# Mutants of a minibinder against a putative addiction module antidote protein

The target was a bacterial putative addiction module antidote protein.

Target sequence: MLETRTWDAADHLASPDDIAEYLSEALKDGDPGYFEHALGVVARAEGMSSVAASTGLNRENLYRTLSDDSNPRFQTVVKILDSLGLAFDVKPVADSVQTVAH

Starting binder sequence: GAPPLADLSPKQKDYLIRMYKLVLRMMARKFEAENGPGAARLFLDLNEDLFIRNQPGEEDKAAARRIIAELLAEQ

Folding the sequences together gives this model.
């Protein structure tokens, strides 16, 4: 085991399922700024050039859009998710709903 | 990788810490799905030293210890 390797969280966001889980968990936090940050982490891990090409944004605009406190337009967020093969799925908030026995 | 916490604004520190905790929780959860009950705790125990050692500074190491302790408490 290579004990000297630098641990990097982004190295563990390789699969579409991992990316979807990461972003979904970030949304549960209820802080839109954190979700924006998390989206930036994922986009940089996937390749900013690829995301830029898929969204039609140039790289500089994409970097600025995904910087903290940028407050991107919702349409831009949707485009970025689509470029990653992802989409929002809106569901009712399930307060106290138990899908398993209590 | 990431810049030391001492170089970050309070908001950037908060986001980085939340990112580390979230990813580590996901890795532990994945390891348990693959290896059965109790494996998430084992994953955290086995990787604790590596995670902490790879942090760039003392504030970062302290944050990493706290993250691991919190995740172990969740198990």

All structures here were computed rather than measured, so every effect on binding is a prediction.

## 1. N54Y

N54Y, in the binder's second helix, ranked about level with the starting design, which remained the incumbent. The asparagine had only grazed the target's E3 to W7 stretch, and the tyrosine merely brushed T4 and R5. The larger ring found no firm packing there.

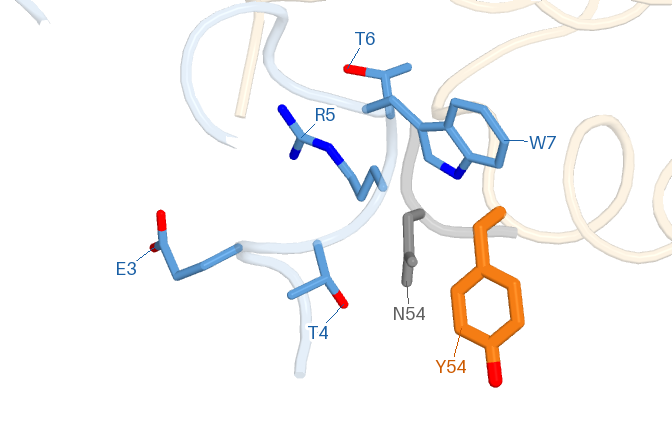
N54Y beside target E3, T4, R5, T6 and W7, with the old side chain gray, the new one orange and target residues blue. Throughout, dashed lines are the polar contacts of just the one model drawn; the discussion ignores those that don't recur across predictions.

## 2. G1M and K30Q

Combining G1M at the N-terminus with K30Q in helix 1 left the modelled interaction essentially unchanged, and neither was kept. Binder M1 found no stable partner. K30Q reduced a salt bridge with target D18 to a glancing contact, and binder M26 also lost its packing against D18, suggesting that little depended on this aspartate.

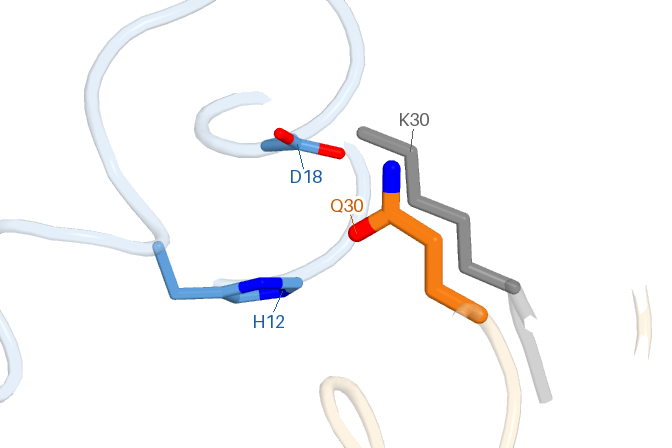
K30Q with target H12 and D18.

## 3. L50V and F51A

The helix 2 mutant L50V/F51A ranked much like the incumbent and did not replace it. Neither residue at position 50 held a lasting contact with the target. Alanine removed the packing of binder F51 against target W7, and binder D14 came near the like-charged target D31. Both changes looked unfavorable, so the contacts did not explain the tolerance.

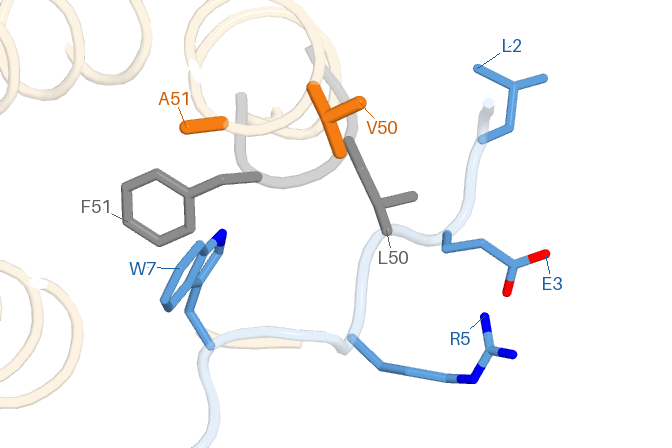
L50V and F51A with target L2, E3, R5 and W7.

## 4. Y15Q and V23L

Y15Q with V23L, both in helix 1, gave a comparable predicted binder, and the incumbent stayed. Glutamine still lay against target Y34 and H37, but lost the tyrosine's contacts with G33 and D68 and its hydrogen bond to the Y34 backbone. Leucine reached further than valine, adding target W7 and L13 to A9 and Y22.

Binder R18 lost its backbone hydrogen bond to target Y34, while binder L22 gained packing there and binder R25 paired with target E25. Gains and losses may have cancelled.

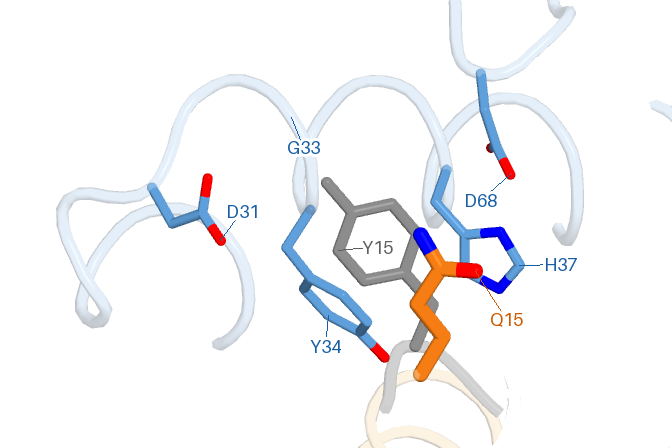
Y15Q among target D31, G33, Y34, H37 and D68.

## 5. Q12N

Q12N in helix 1 made no appreciable difference to the ranking and was not carried forward. Both amides only skimmed target D68, so shortening the side chain probably had little to disturb. Binder L22 also lost its packing against target A26, at no evident cost.

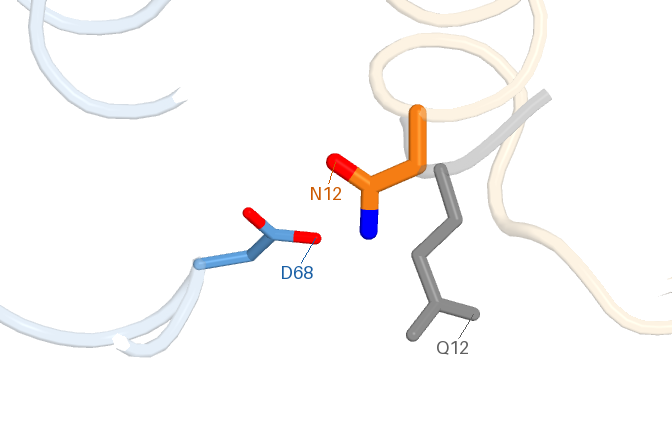
Q12N next to target D68.

## 6. Y15S

Y15S ranked worse than the incumbent and was dropped. From helix 1, the tyrosine had spanned target G33, Y34, H37 and D68 and hydrogen-bonded to the Y34 backbone. The mutant could not be placed reliably on the target, leaving its contacts unknown. Serine retains a hydroxyl, but presumably lacked the reach and surface to stand in for the ring.

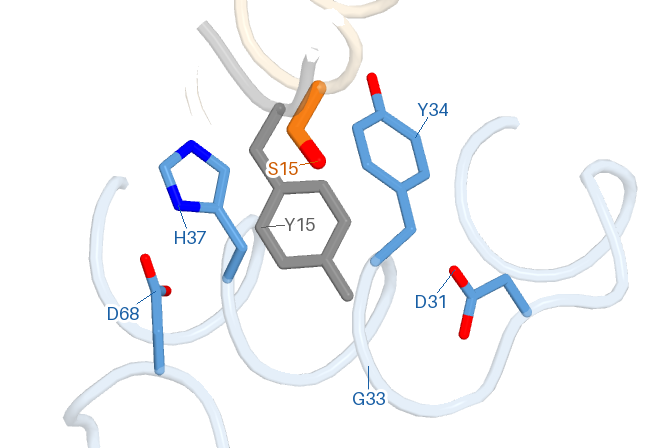
The Y15S site with target D31, G33, Y34, H37 and D68.

## 7. L24D and M26R

With L24D and M26R in helix 1, the design was a far poorer predicted binder and was discarded. Binder L24 had rested on target W7, and binder M26 on target D18, E21 and Y22. No trustworthy binding mode emerged for the mutant. Charged groups are costly to strip of water, a plausible problem at both packing sites, but either mutation could have been responsible.

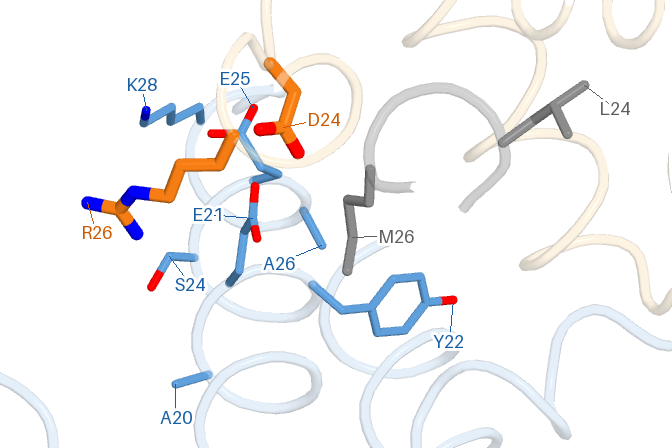
The M26R/L24D mutant laid onto the earlier design's pose, with target A20, E21, Y22, S24, E25, A26 and K28.

## 8. A2P and M27L

A2P with M27L ranked better and became the incumbent. In the binder's N-terminal loop, proline lightly touched target W7, where alanine had made no persistent contact. In helix 1, leucine sat against target H12 as methionine had, and binder N54 gained packing against target R5. Both new residues are less flexible than the old, which may have helped, although their effects were not separated.

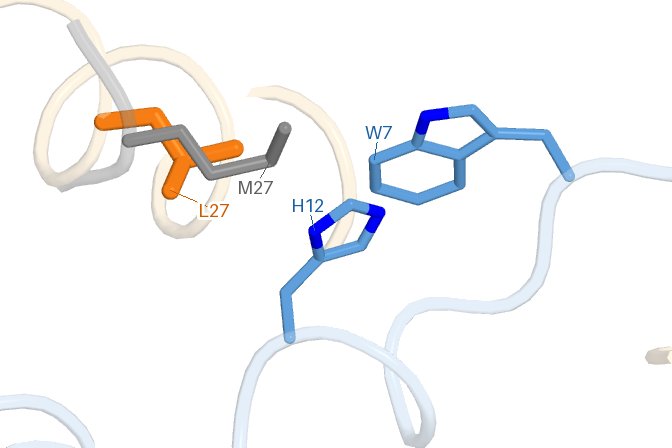
M27L with target W7 and H12.

## 9. Y15R and L50M

The modelled interaction got weaker with Y15R and L50M, so neither was retained. Arginine formed salt bridges with target D31, D68 and D69, but gave up the tyrosine's packing against Y34 and H37 and its hydrogen bond to the Y34 backbone. In helix 2, methionine lost the contact that L50 made with target E3 in this incumbent.

Binder K11 also lost its salt bridge to target D69, and binder M19 lost its backbone hydrogen bond to target Y34 while gaining contact with H37. The new ion pairs apparently could not cover the combined losses.

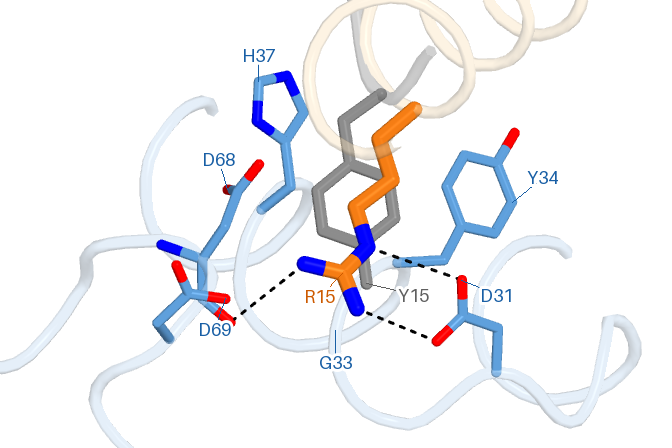
Y15R among target D31, G33, Y34, H37, D68 and D69.

## 10. M19G

M19G, in helix 1, was far superior by the score and took over as the incumbent. Glycine gave up methionine's packing against target A9, Y22 and V41 but kept the backbone hydrogen bond to Y34. Binder Y20 now lay against target A9 and hydrogen-bonded to the W7 backbone, while binder N54 made a backbone-to-backbone hydrogen bond with that same tryptophan.

Binder K11 lost its salt bridge to target D69, and binder V23 and N54 lost packing against target W7 and R5, respectively. Glycine usually destabilizes a helix, but removing bulk here probably let the neighbors settle into a closer fit.

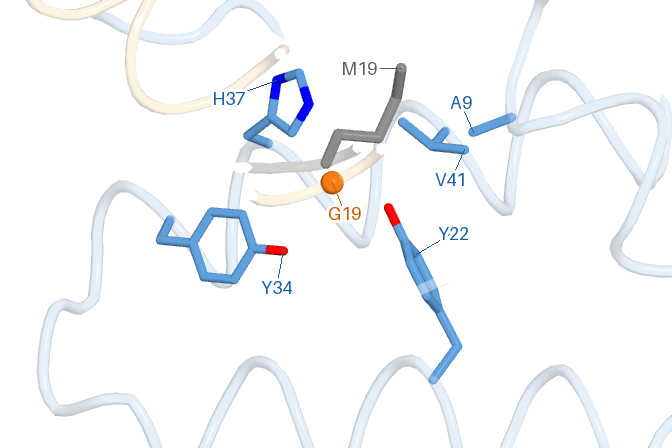
M19G facing target A9, Y22, Y34, H37 and V41.

## 11. K11N

The ranking hardly moved with K11N in helix 1, and the incumbent stood. Lysine only grazed target D69 in this background, whereas asparagine hydrogen-bonded to it. Such a bond competes with water, which may explain why it added nothing evident.

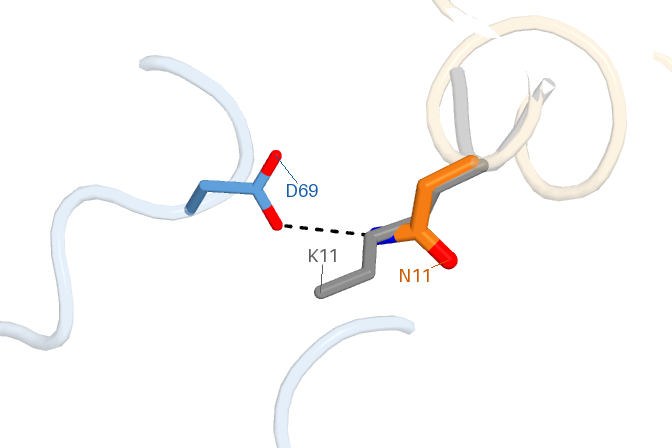
K11N beside target D69.

## 12. F51I and R53K

The helix 2 pair F51I and R53K ranked far worse and was rejected. Isoleucine lost the phenylalanine's packing against target W7, while neither residue at position 53 engaged the target consistently. Binder L24 also came off target W7, and binder Y20 lost both its hydrogen bond to that residue's backbone and its packing against target A9. New contacts from binder Q55 to target W7 and binder K11 to target D69 did not compensate.

Since F51A had been tolerated in mutant 3, on an earlier background, the wider rearrangement around W7 seemed a likelier cause than loss of the ring alone.

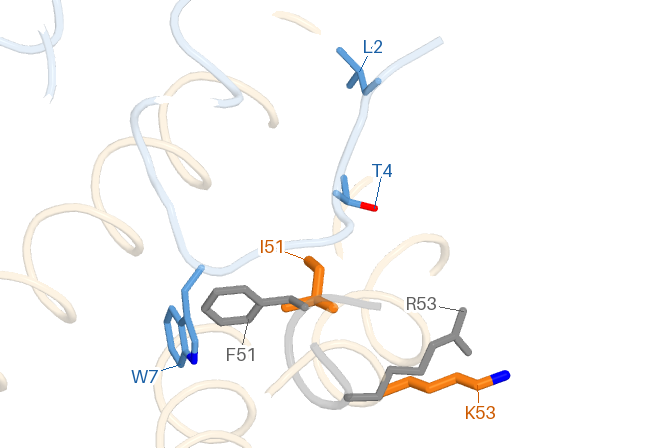
F51I and R53K with target L2, T4 and W7.

## 13. L22I and R25N

L22I with R25N, both in helix 1, made a poorer predicted binder that was set aside. Isoleucine kept contact with target Y22 and E25 but exchanged A26 for Y34, and R25N removed a faint contact with target H102. Binder Y15 lost its hydrogen bond and packing with target D31, and binder R18 its backbone hydrogen bond to target Y34, although binder K11 and V23 regained target D69 and W7. A β-branched side chain may have shifted the helix, but asparagine is also a poor helix former.

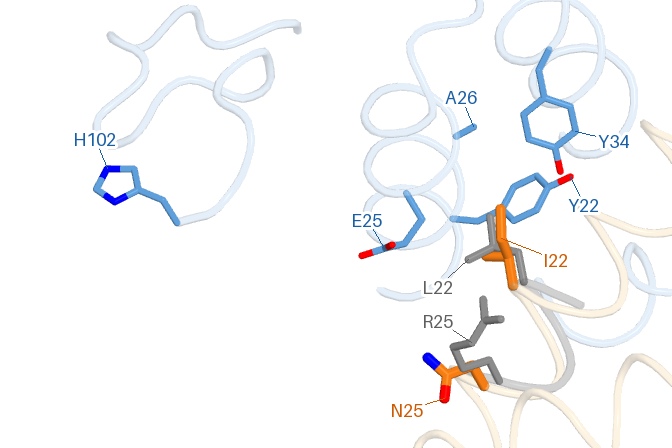
L22I and R25N with target Y22, E25, A26, Y34 and H102.

## 14. L16R and L50Y

With L16R and L50Y the modelled interaction got stronger, and both passed into the new incumbent. In helix 1, arginine only brushed target H37, just as leucine had. In helix 2, tyrosine packed against target W7, where leucine had lacked a stable contact. This aromatic pairing was the more visible explanation, though L16R could also have contributed.

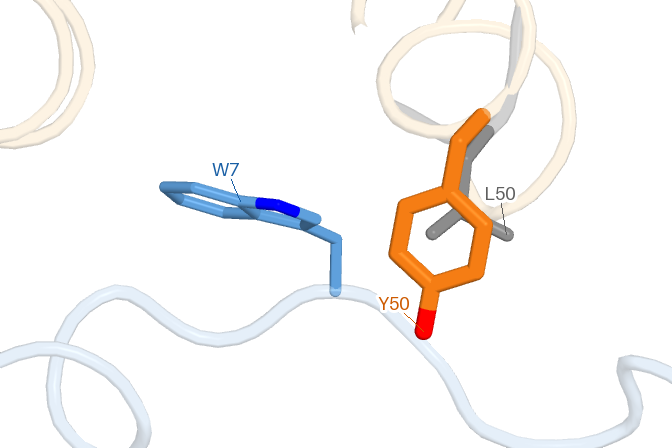
L50Y beside target W7.

## 15. K11N and Q12R

K11N with Q12R was neither superior nor inferior by the score, leaving the incumbent in place. Binder K11 was again paired with target D69 in this background, and asparagine lost that bridge. Next to it in helix 1, arginine kept glutamine's packing against target D68 and formed salt bridges with D68 and D69. Moving the positive charge by one residue seemed an even trade.

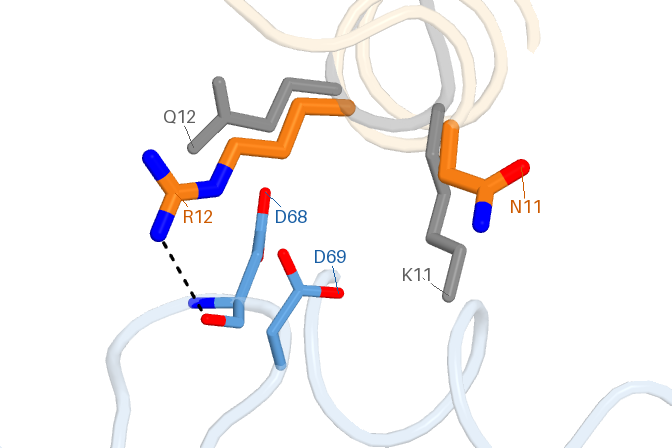
Q12R and K11N with target D68 and D69.

## 16. R18I and L27Q

The helix 1 mutant R18I/L27Q was inferior by the score and was not kept. Isoleucine still rested on target Y34, but lost the arginine's salt bridges to D29 and D31 and the backbone hydrogen bond to Y34. Glutamine preserved the packing against target H12 and added a hydrogen bond to it. Removing the aspartates' positive partner was the likelier cause, although neither mutation was tested alone.

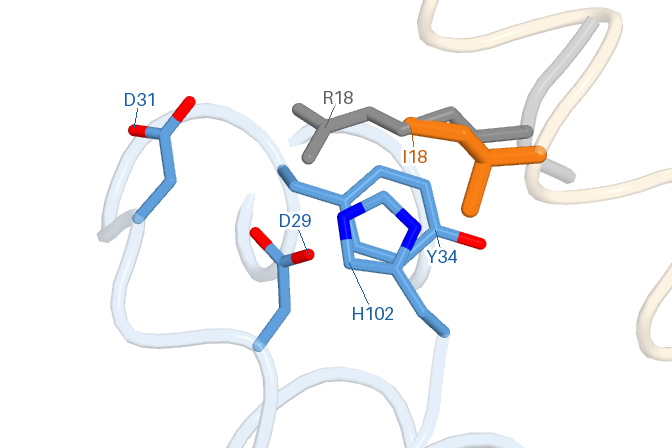
R18I with target D29, D31, Y34 and H102.

## 17. G19Y and L27Q

G19Y with L27Q ranked far worse, so the incumbent remained. Tyrosine packed against target A9, Y22 and V41, hydrogen-bonded to the A10 backbone and kept the backbone bond to Y34. Glutamine again packed and hydrogen-bonded with target H12. However, binder Y20 lost its hydrogen bond to the target W7 backbone, and binder Q12 and Y15 lost packing against target D68 and D31, respectively.

L27Q may have shared the blame, but alongside M19G this suggested that bulk at position 19 gained local contacts at the expense of the wider fit.

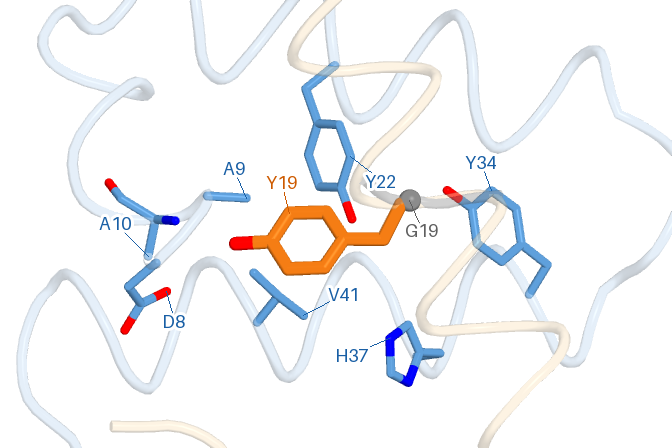
G19Y among target D8, A9, A10, Y22, Y34, H37 and V41.

## The final design and what the target wants

The best design was mutant 14, carrying A2P, L16R, M19G, M27L and L50Y. It ranked far better than the start, and its interface was predicted with confidence.

Final binder sequence: GPPPLADLSPKQKDYRIRGYKLVLRMLARKFEAENGPGAARLFLDLNEDYFIRNQPGEEDKAAARRIIAELLAEQ

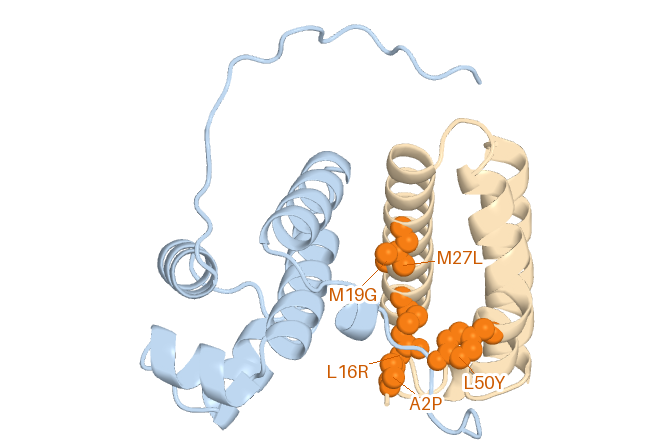
The final complex, with the target pale blue, the binder pale orange and side chains that differ from the start as orange spheres.

The predictions favored an interface carried mainly by binder helix 1, with glycine at position 19 as the clearest single preference. They also favored tyrosine at 15, lying across target G33, Y34 and H37, and probably arginine at 18 to meet target D29 and D31. Nonpolar binder residues L22, V23, M26 and L27 covered the surface around target A9, H12 and Y22. Target W7 was best served by aromatic and aliphatic packing from binder Y20, L24, Y50 and F51, with its backbone hydrogen-bonded by binder Y20 and N54. Binder positions 11, 12 and 30 tolerated the polar substitutions tried.

The predictions argued against bulk at binder position 19 and serine at 15. Less certainly, because the mutations came in pairs, they disfavored arginine at 15, charges at 24 and 26, and isoleucine at 18, 22 or 51. Overall, they favored preserving the fit around target W7 and Y34 over adding salt bridges or hydrogen bonds at its expense.